User: Which surface does this 78-residue minibinder cover on its target, ribonuclease HII from Gemmiger?

Target, possibly one domain of the protein: MMLKLRILDMKRFLQVLDTCSTRVQIVEPDGTHSCPIYAAVQENLCQRFEAAGYYLPLTLRVPDPSDYRKIVNYYVGDC

Starting binder: SAVRRFRRVRRDWKRDVRPFLGSKSLMVRRLIEPRGSIMDSLADIVSKNPGDAKLINDLVDILLKNSKRFFRRLARLN

This is the structural model for those sequences.
């Protein structure tokens, strides 16, 4: 399952991802995937977020139903 | 059907948000934009998985749970 998000609160978003499984992937426009469990990926997301002016479009691949429920609930509720 | 439930929720959300689309309040616009974005993503998911009633009903339930709070918040800000 693919979710297209516009991240406005990177700290809160990363906290939500920390409750998710290792199967969640960030999908880049060129088709490459990265796993946000890795600290280097999270650091890269923070740098991109700041460089873009604290607004980051992301595409996620979320194969696990438990994970997509958490992400959708955060985004619809708190974003 | 689950797809019909989702389509109704999305239609009702679009109708209910329409009075706020002209708002000059930055706070109102910041509340609306992310939810419009996720609704488009969820519609795509439903169109690609129309037989997955559990998935679709879970998404509908999340949207319904959050819509009441969302529109109450918009009304207070407007």
């Amino acid at each position: 399952m693919m979710l297209k998000l516009r991240i406005l609160d990177m700290k809160r978003f990363l906290q939500v991802l920390d409750t998710c499984s290792t199967r969640v992937q960030i999908v880049e426009p060129d088709g490459t995937h990265s796993c946000p469990i890795y600290a280097a990926v999270q650091e890269n997301l923070c740098q991109r977020f700041e460089a873009a002016g604290y607004y980051l479009p992301l595409t996620l691949r979320v194969p696990d139903p438990s994970d997509y429920r958490k992400i959708v609930n955060y985004y619809v509720g708190d974003c | 059907s689950a797809v019909r439930r989702f389509r109704r929720v999305r239609r009702d959300w679009k109708r209910d948000v329409r009075p706020f689309l002209g708002s000059k309040s930055l706070m109102v616009r910041r509340l609306i934009e992310p939810r419009g974005s996720i609704m488009d993503s969820l519609a795509d998911i439903v169109s690609k998985n129309p037989g997955d009633a559990k998935l679709i009903n879970d998404l509908v339930d999340i949207l319904l749970k959050n819509s009441k709070r969302f529109f109450r918040r918009l009304a207070r800000l407007n």

Expert: It covers a strand at the target's N-terminus and a helix near its C-terminus, using its own second and third helices. The target offers a hydrophobic patch around Leu3, Tyr68, Val72, Tyr75 and Val76, bordered by Arg6, Arg69 and the chain's end at Cys79. Every structure and outcome here is computed, with no experiment to confirm it.

User: Take the start as the current lead, and compare each step with whichever design leads at the time. What does L59V do?

Expert: It is predicted to be neutral, so the lead stays. On the binder's third helix, valine touches target Tyr68 just as leucine does, which suggests that a shorter hydrophobic side chain suffices.

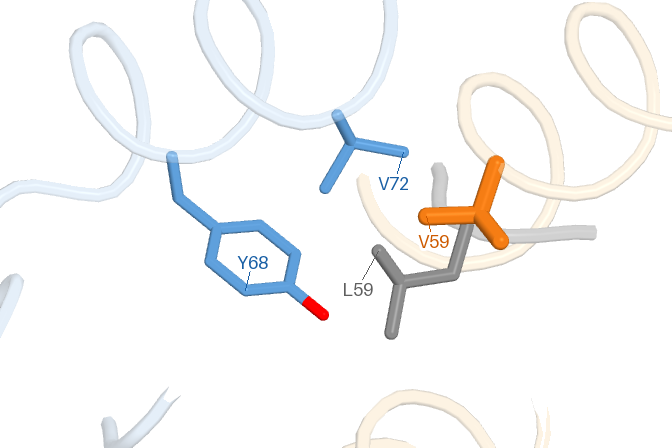
L59V beside target Tyr68 and Val72, with the old side chain gray, the new one orange and target residues blue. In every panel, a dashed line is a polar contact in that particular model; only those that persist from model to model count as bonds in the text.

User: And L63R, on the same helix?

Expert: That is predicted to destabilize the complex and is dropped. Binder Leu63 rests against target Val76. The arginine variant cannot be placed reliably, so its contacts are unknown, but a charge would plausibly sit poorly against this nonpolar spot.

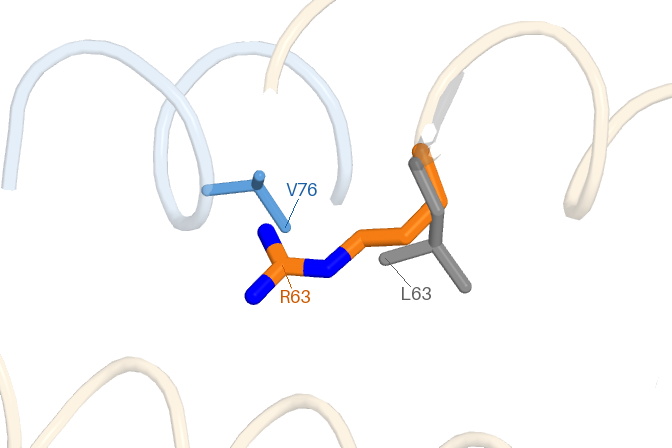
L63R near target Val76, with the variant laid onto the earlier design's pose.

User: What about I38V, on the second helix?

Expert: Computed binding holds level, and isoleucine stays. Binder Ile38 spans target Leu3 and Tyr75, while the smaller valine keeps only Tyr75. Its reach to Leu3 appears dispensable.

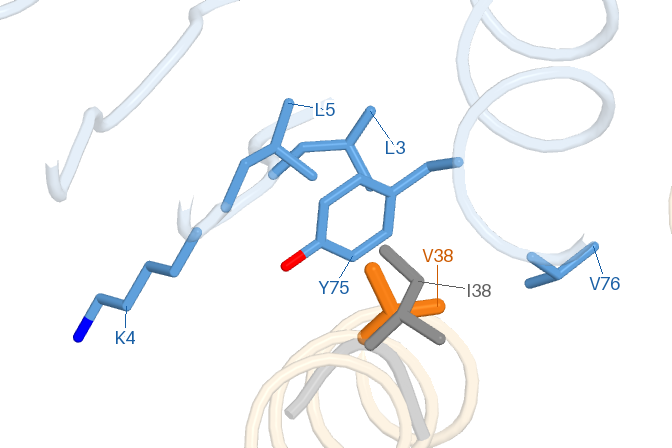
I38V with target Leu3, Tyr75 and Val76.

User: How does K65Q fare?

Expert: It is predicted to be harmless, but is not kept. Lys65, on the binder's third helix, only grazes target Asn73, and glutamine makes no lasting contact, so there seems little to lose.

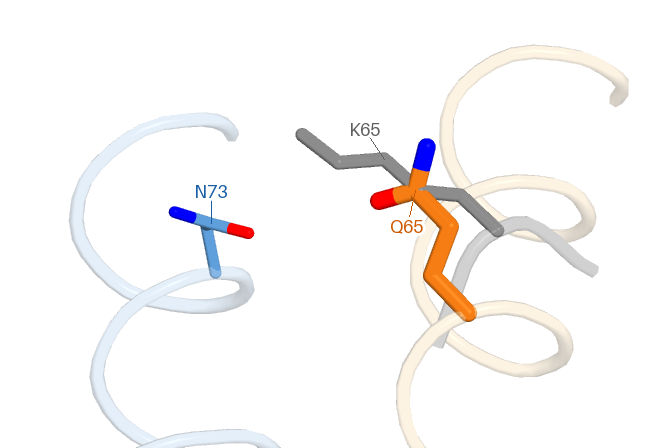
K65Q near target Asn73.

User: What happens with E33Q?

Expert: The prediction is neutral, leaving the lead unchanged. Glu33, on the binder's second helix, forms a salt bridge with target Arg6. Uncharged glutamine still lies against Arg6 and hydrogen-bonds to target Tyr55, which may compensate.

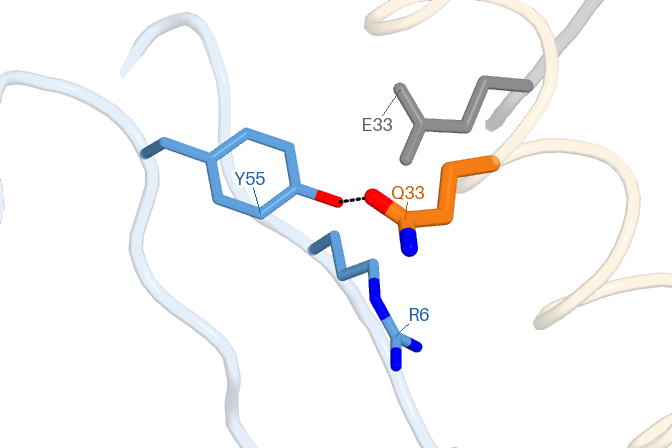
E33Q with target Arg6 and Tyr55.

User: And reversing that charge with E33R?

Expert: Computed binding again hardly moves, so glutamate stays. Arginine puts a like charge against target Arg6, while binder Arg30 and Arg73 gain hydrogen bonds to the backbones of target Gly53 and Cys79, respectively. Both substitutions suggest that the salt bridge is optional.

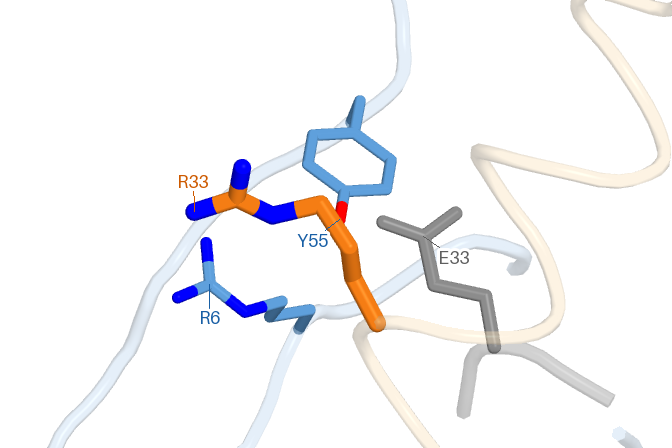
E33R with target Arg6 and Tyr55.

User: What does L59F give?

Expert: It is predicted to be neutral and is set aside. Phenylalanine meets target Tyr68, as leucine and valine do. This position apparently accepts hydrophobic side chains of quite different sizes.

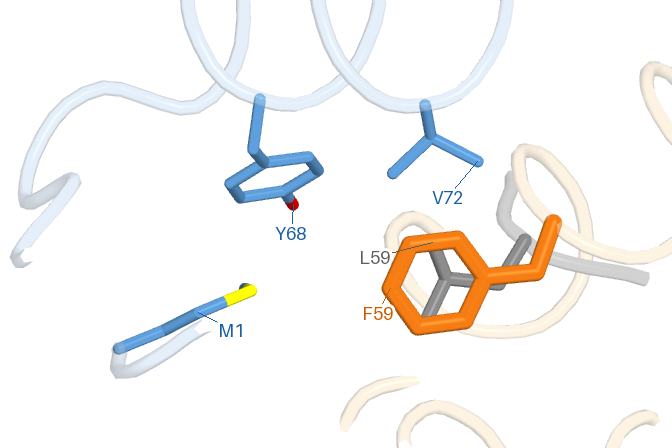
L59F with target Met1, Tyr68 and Val72.

User: How about K65F?

Expert: Computed binding is about the same, and lysine stays. The ring gives up lysine's faint touch on target Asn73 and finds no steady partner. Added hydrophobic surface probably offers little without something to cover.

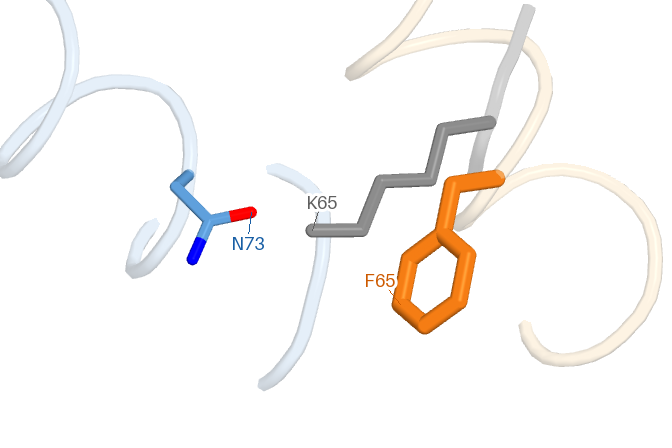
K65F near target Asn73.

User: And I38M?

Expert: This step is predicted to be harmless, without displacing the lead. Flexible methionine keeps isoleucine's contacts with target Leu3 and Tyr75 and also reaches Val72, but the wider reach brings no evident benefit.

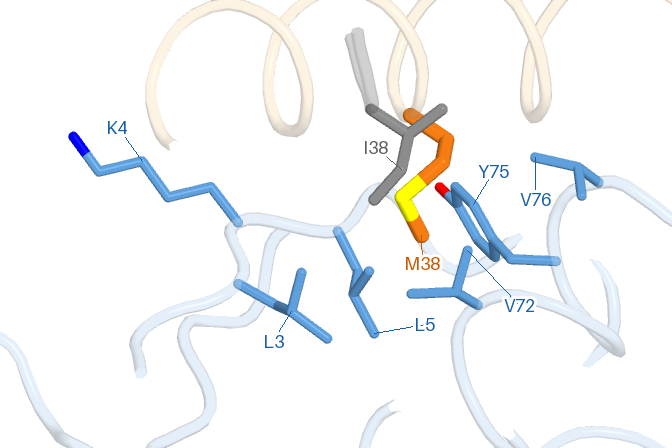
I38M with target Leu3, Val72 and Tyr75.

User: What does N66Y do?

Expert: Computed binding goes up sharply, and this variant becomes the current lead. On the binder's third helix, Asn66 hydrogen-bonds to target Asn73 and touches Val76 and Gly77. Tyrosine loses that bond but stays against Val76 and Gly77, where its broad ring may cover the end of the target helix better.

Elsewhere, binder Ile62 reaches target Val76 and binder Arg73 bonds to the backbone of target Cys79, while some contacts disappear, including the salt bridge from binder Glu33. The gain may therefore involve more than the ring itself.

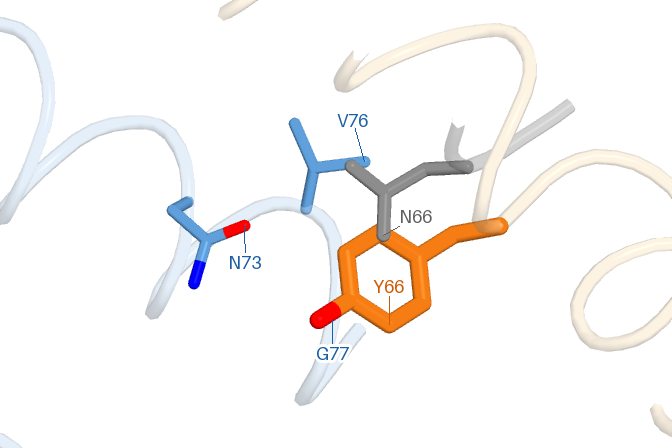
N66Y with target Asn73, Val76 and Gly77.

User: With Tyr66 in the binder, what about R35V?

Expert: It is predicted to be strongly deleterious and is dropped. Arg35, on the binder's second helix, hydrogen-bonds to the backbone of target Val76. Valine's side chain cannot do that and touches target Cys79 instead. Binder Ile38 and Leu42 also lose target Val76 and Val72, respectively. These losses seem to outweigh the contacts gained elsewhere.

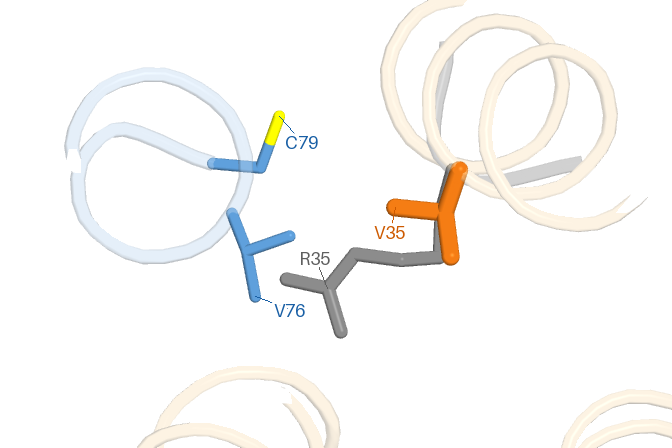
R35V with target Val76 and Cys79.

User: And R73V?

Expert: Computed binding goes down steeply, so arginine stays. From the binder's third helix, Arg73 hydrogen-bonds to the backbone of target Asp78 and Cys79, whereas valine has no stable contact. A long, positive hydrogen-bond donor likely suits the exposed oxygens at this end of the target.

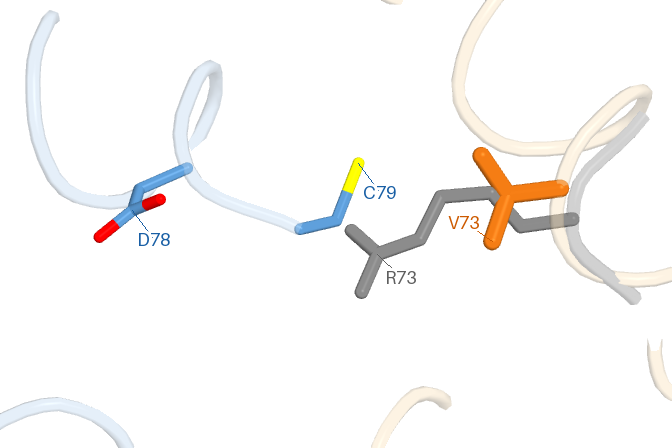
R73V with target Asp78 and Cys79.

User: What comes of P34K?

Expert: It is predicted to stabilize the complex greatly and joins N66Y in the current lead. Pro34, on the binder's second helix, touches target Arg6, Leu8 and Tyr75, and its backbone hydrogen-bonds to Tyr75. Lysine keeps all this, adding a salt bridge with target Asp78, contact with Cys79 and a hydrogen bond to the Arg6 backbone. Its reach and charge probably help it link the target's strand and tail, and removing proline may also ease the binder's helix.

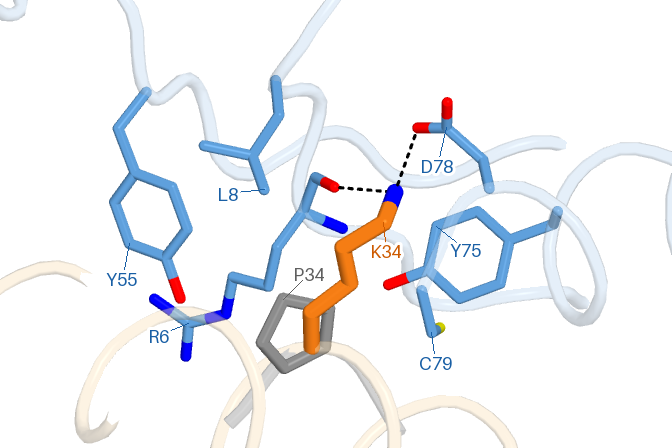
P34K with target Arg6, Leu8, Tyr75, Asp78 and Cys79.

User: How does I45F fare?

Expert: It is predicted to be beneficial and is carried into the current lead. Farther along the binder's second helix, isoleucine and phenylalanine both touch target Met1 and Tyr68, so the larger ring may simply fill that space better. Binder Leu55 also meets target Arg69, and binder Lys54 no longer sits near that like charge.

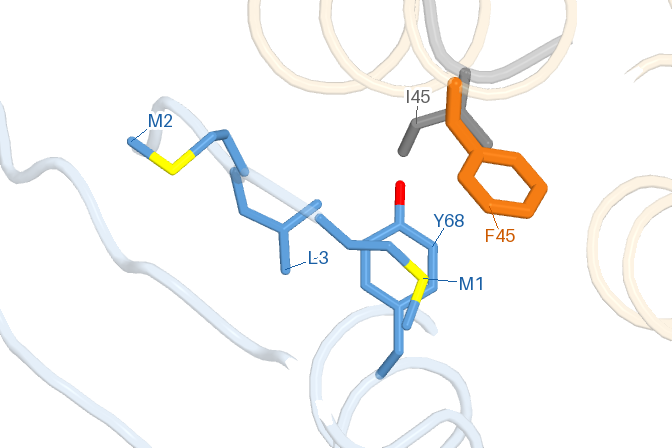
I45F with target Met1, Leu3 and Tyr68.

User: What about K34R?

Expert: This substitution is predicted to be neutral, so lysine stays. Arginine preserves the salt bridge with target Asp78, loses contact with Cys79 and adds hydrogen bonds to the Tyr75 and Asp78 backbones. Either long, positive side chain appears to serve.

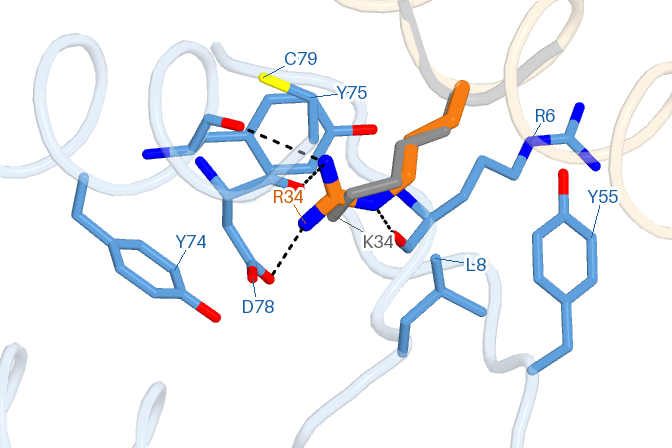
K34R with target Arg6, Leu8, Tyr75 and Asp78.

User: And M27L?

Expert: Computed binding is essentially unchanged, as is the lead. Met27, on the binder's second helix, only brushes target Leu8, and leucine has no persistent contact. The position seems peripheral.

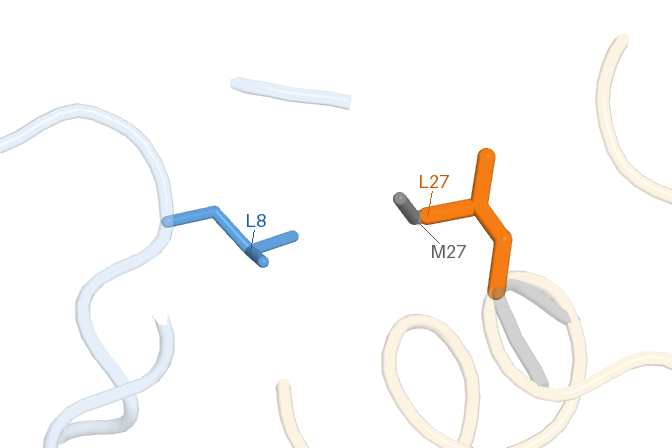
M27L near target Leu8.

User: What does F45Y do?

Expert: It is predicted to be harmless, though phenylalanine stays. Tyrosine keeps the contact with target Met1 but loses Tyr68. Since both rings perform alike, aromatic bulk near Met1 may matter more than touching Tyr68.

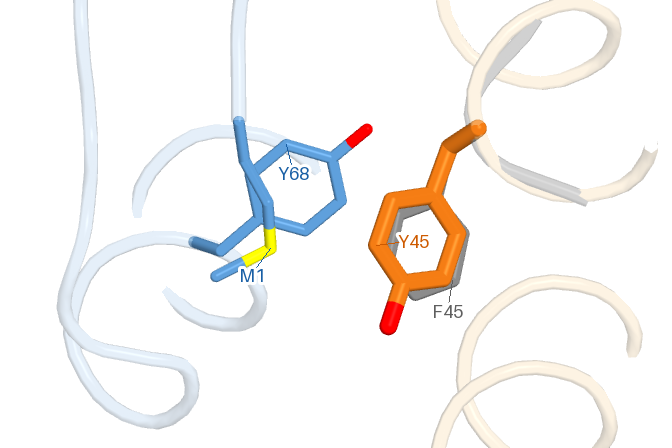
F45Y with target Met1 and Tyr68.

User: How about I62Y?

Expert: The predicted effect is neutral, and the lead stands. Ile62, on the binder's third helix, lies against target Val72, Asn73 and Val76. Tyrosine trades Val76 for Arg69 along the same target helix, apparently an even exchange.

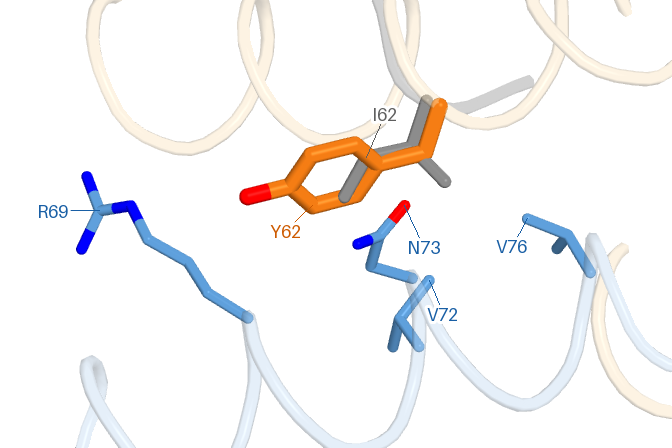
I62Y with target Arg69, Val72, Asn73 and Val76.

User: And D58W?

Expert: Computed binding stays about level, so aspartate remains. Asp58, on the binder's third helix, forms a salt bridge with target Arg69. Tryptophan instead lies across target Arg69, Val72 and Asn73, while binder Leu42 and Ile62 lose touch with Val72. The gains and losses may cancel.

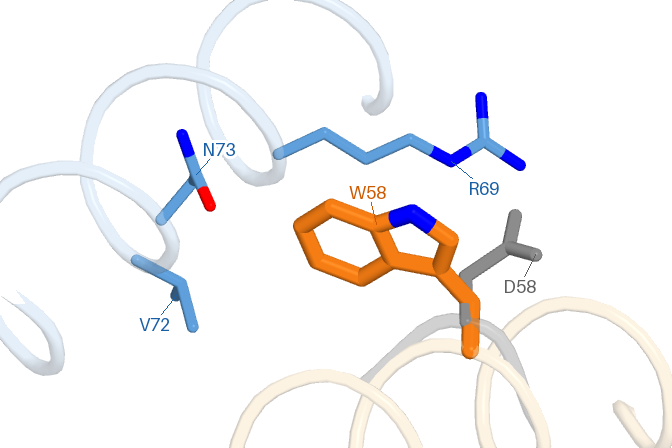
D58W with target Arg69, Val72 and Asn73.

User: Which design is best overall?

Expert: The one combining N66Y, P34K and I45F. Its computed binding is far better than the start's, and its interface is predicted with confidence.

Final binder: SAVRRFRRVRRDWKRDVRPFLGSKSLMVRRLIEKRGSIMDSLADFVSKNPGDAKLINDLVDILLKYSKRFFRRLARLN

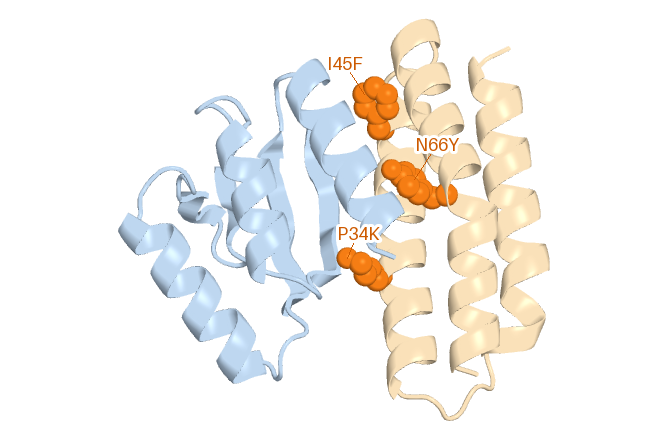
The whole final complex, with the target pale blue, the binder pale orange and the side chains changed by P34K, I45F and N66Y as orange spheres.

User: What does this target want from a binder?

Expert: The predictions favor a hydrophobic center with long, positive side chains around the target's C-terminal end. On the binder, that means lysine or arginine at 34 to pair with target Asp78, and arginines at 35 and 73 near target Cys79. They also favor aromatic rings, with tyrosine at 66 over target Val76 and Gly77, and phenylalanine or tyrosine at 45 beside target Met1.

Binder positions 38, 59 and 62 line the center and accept the hydrophobic or aromatic alternatives tried, while 27, 33, 58 and 65 respond little to their substitutions. The predictions favor keeping binder Leu63 against target Val76, avoiding arginine there, and avoiding a short nonpolar residue such as valine in place of binder Arg35 or Arg73.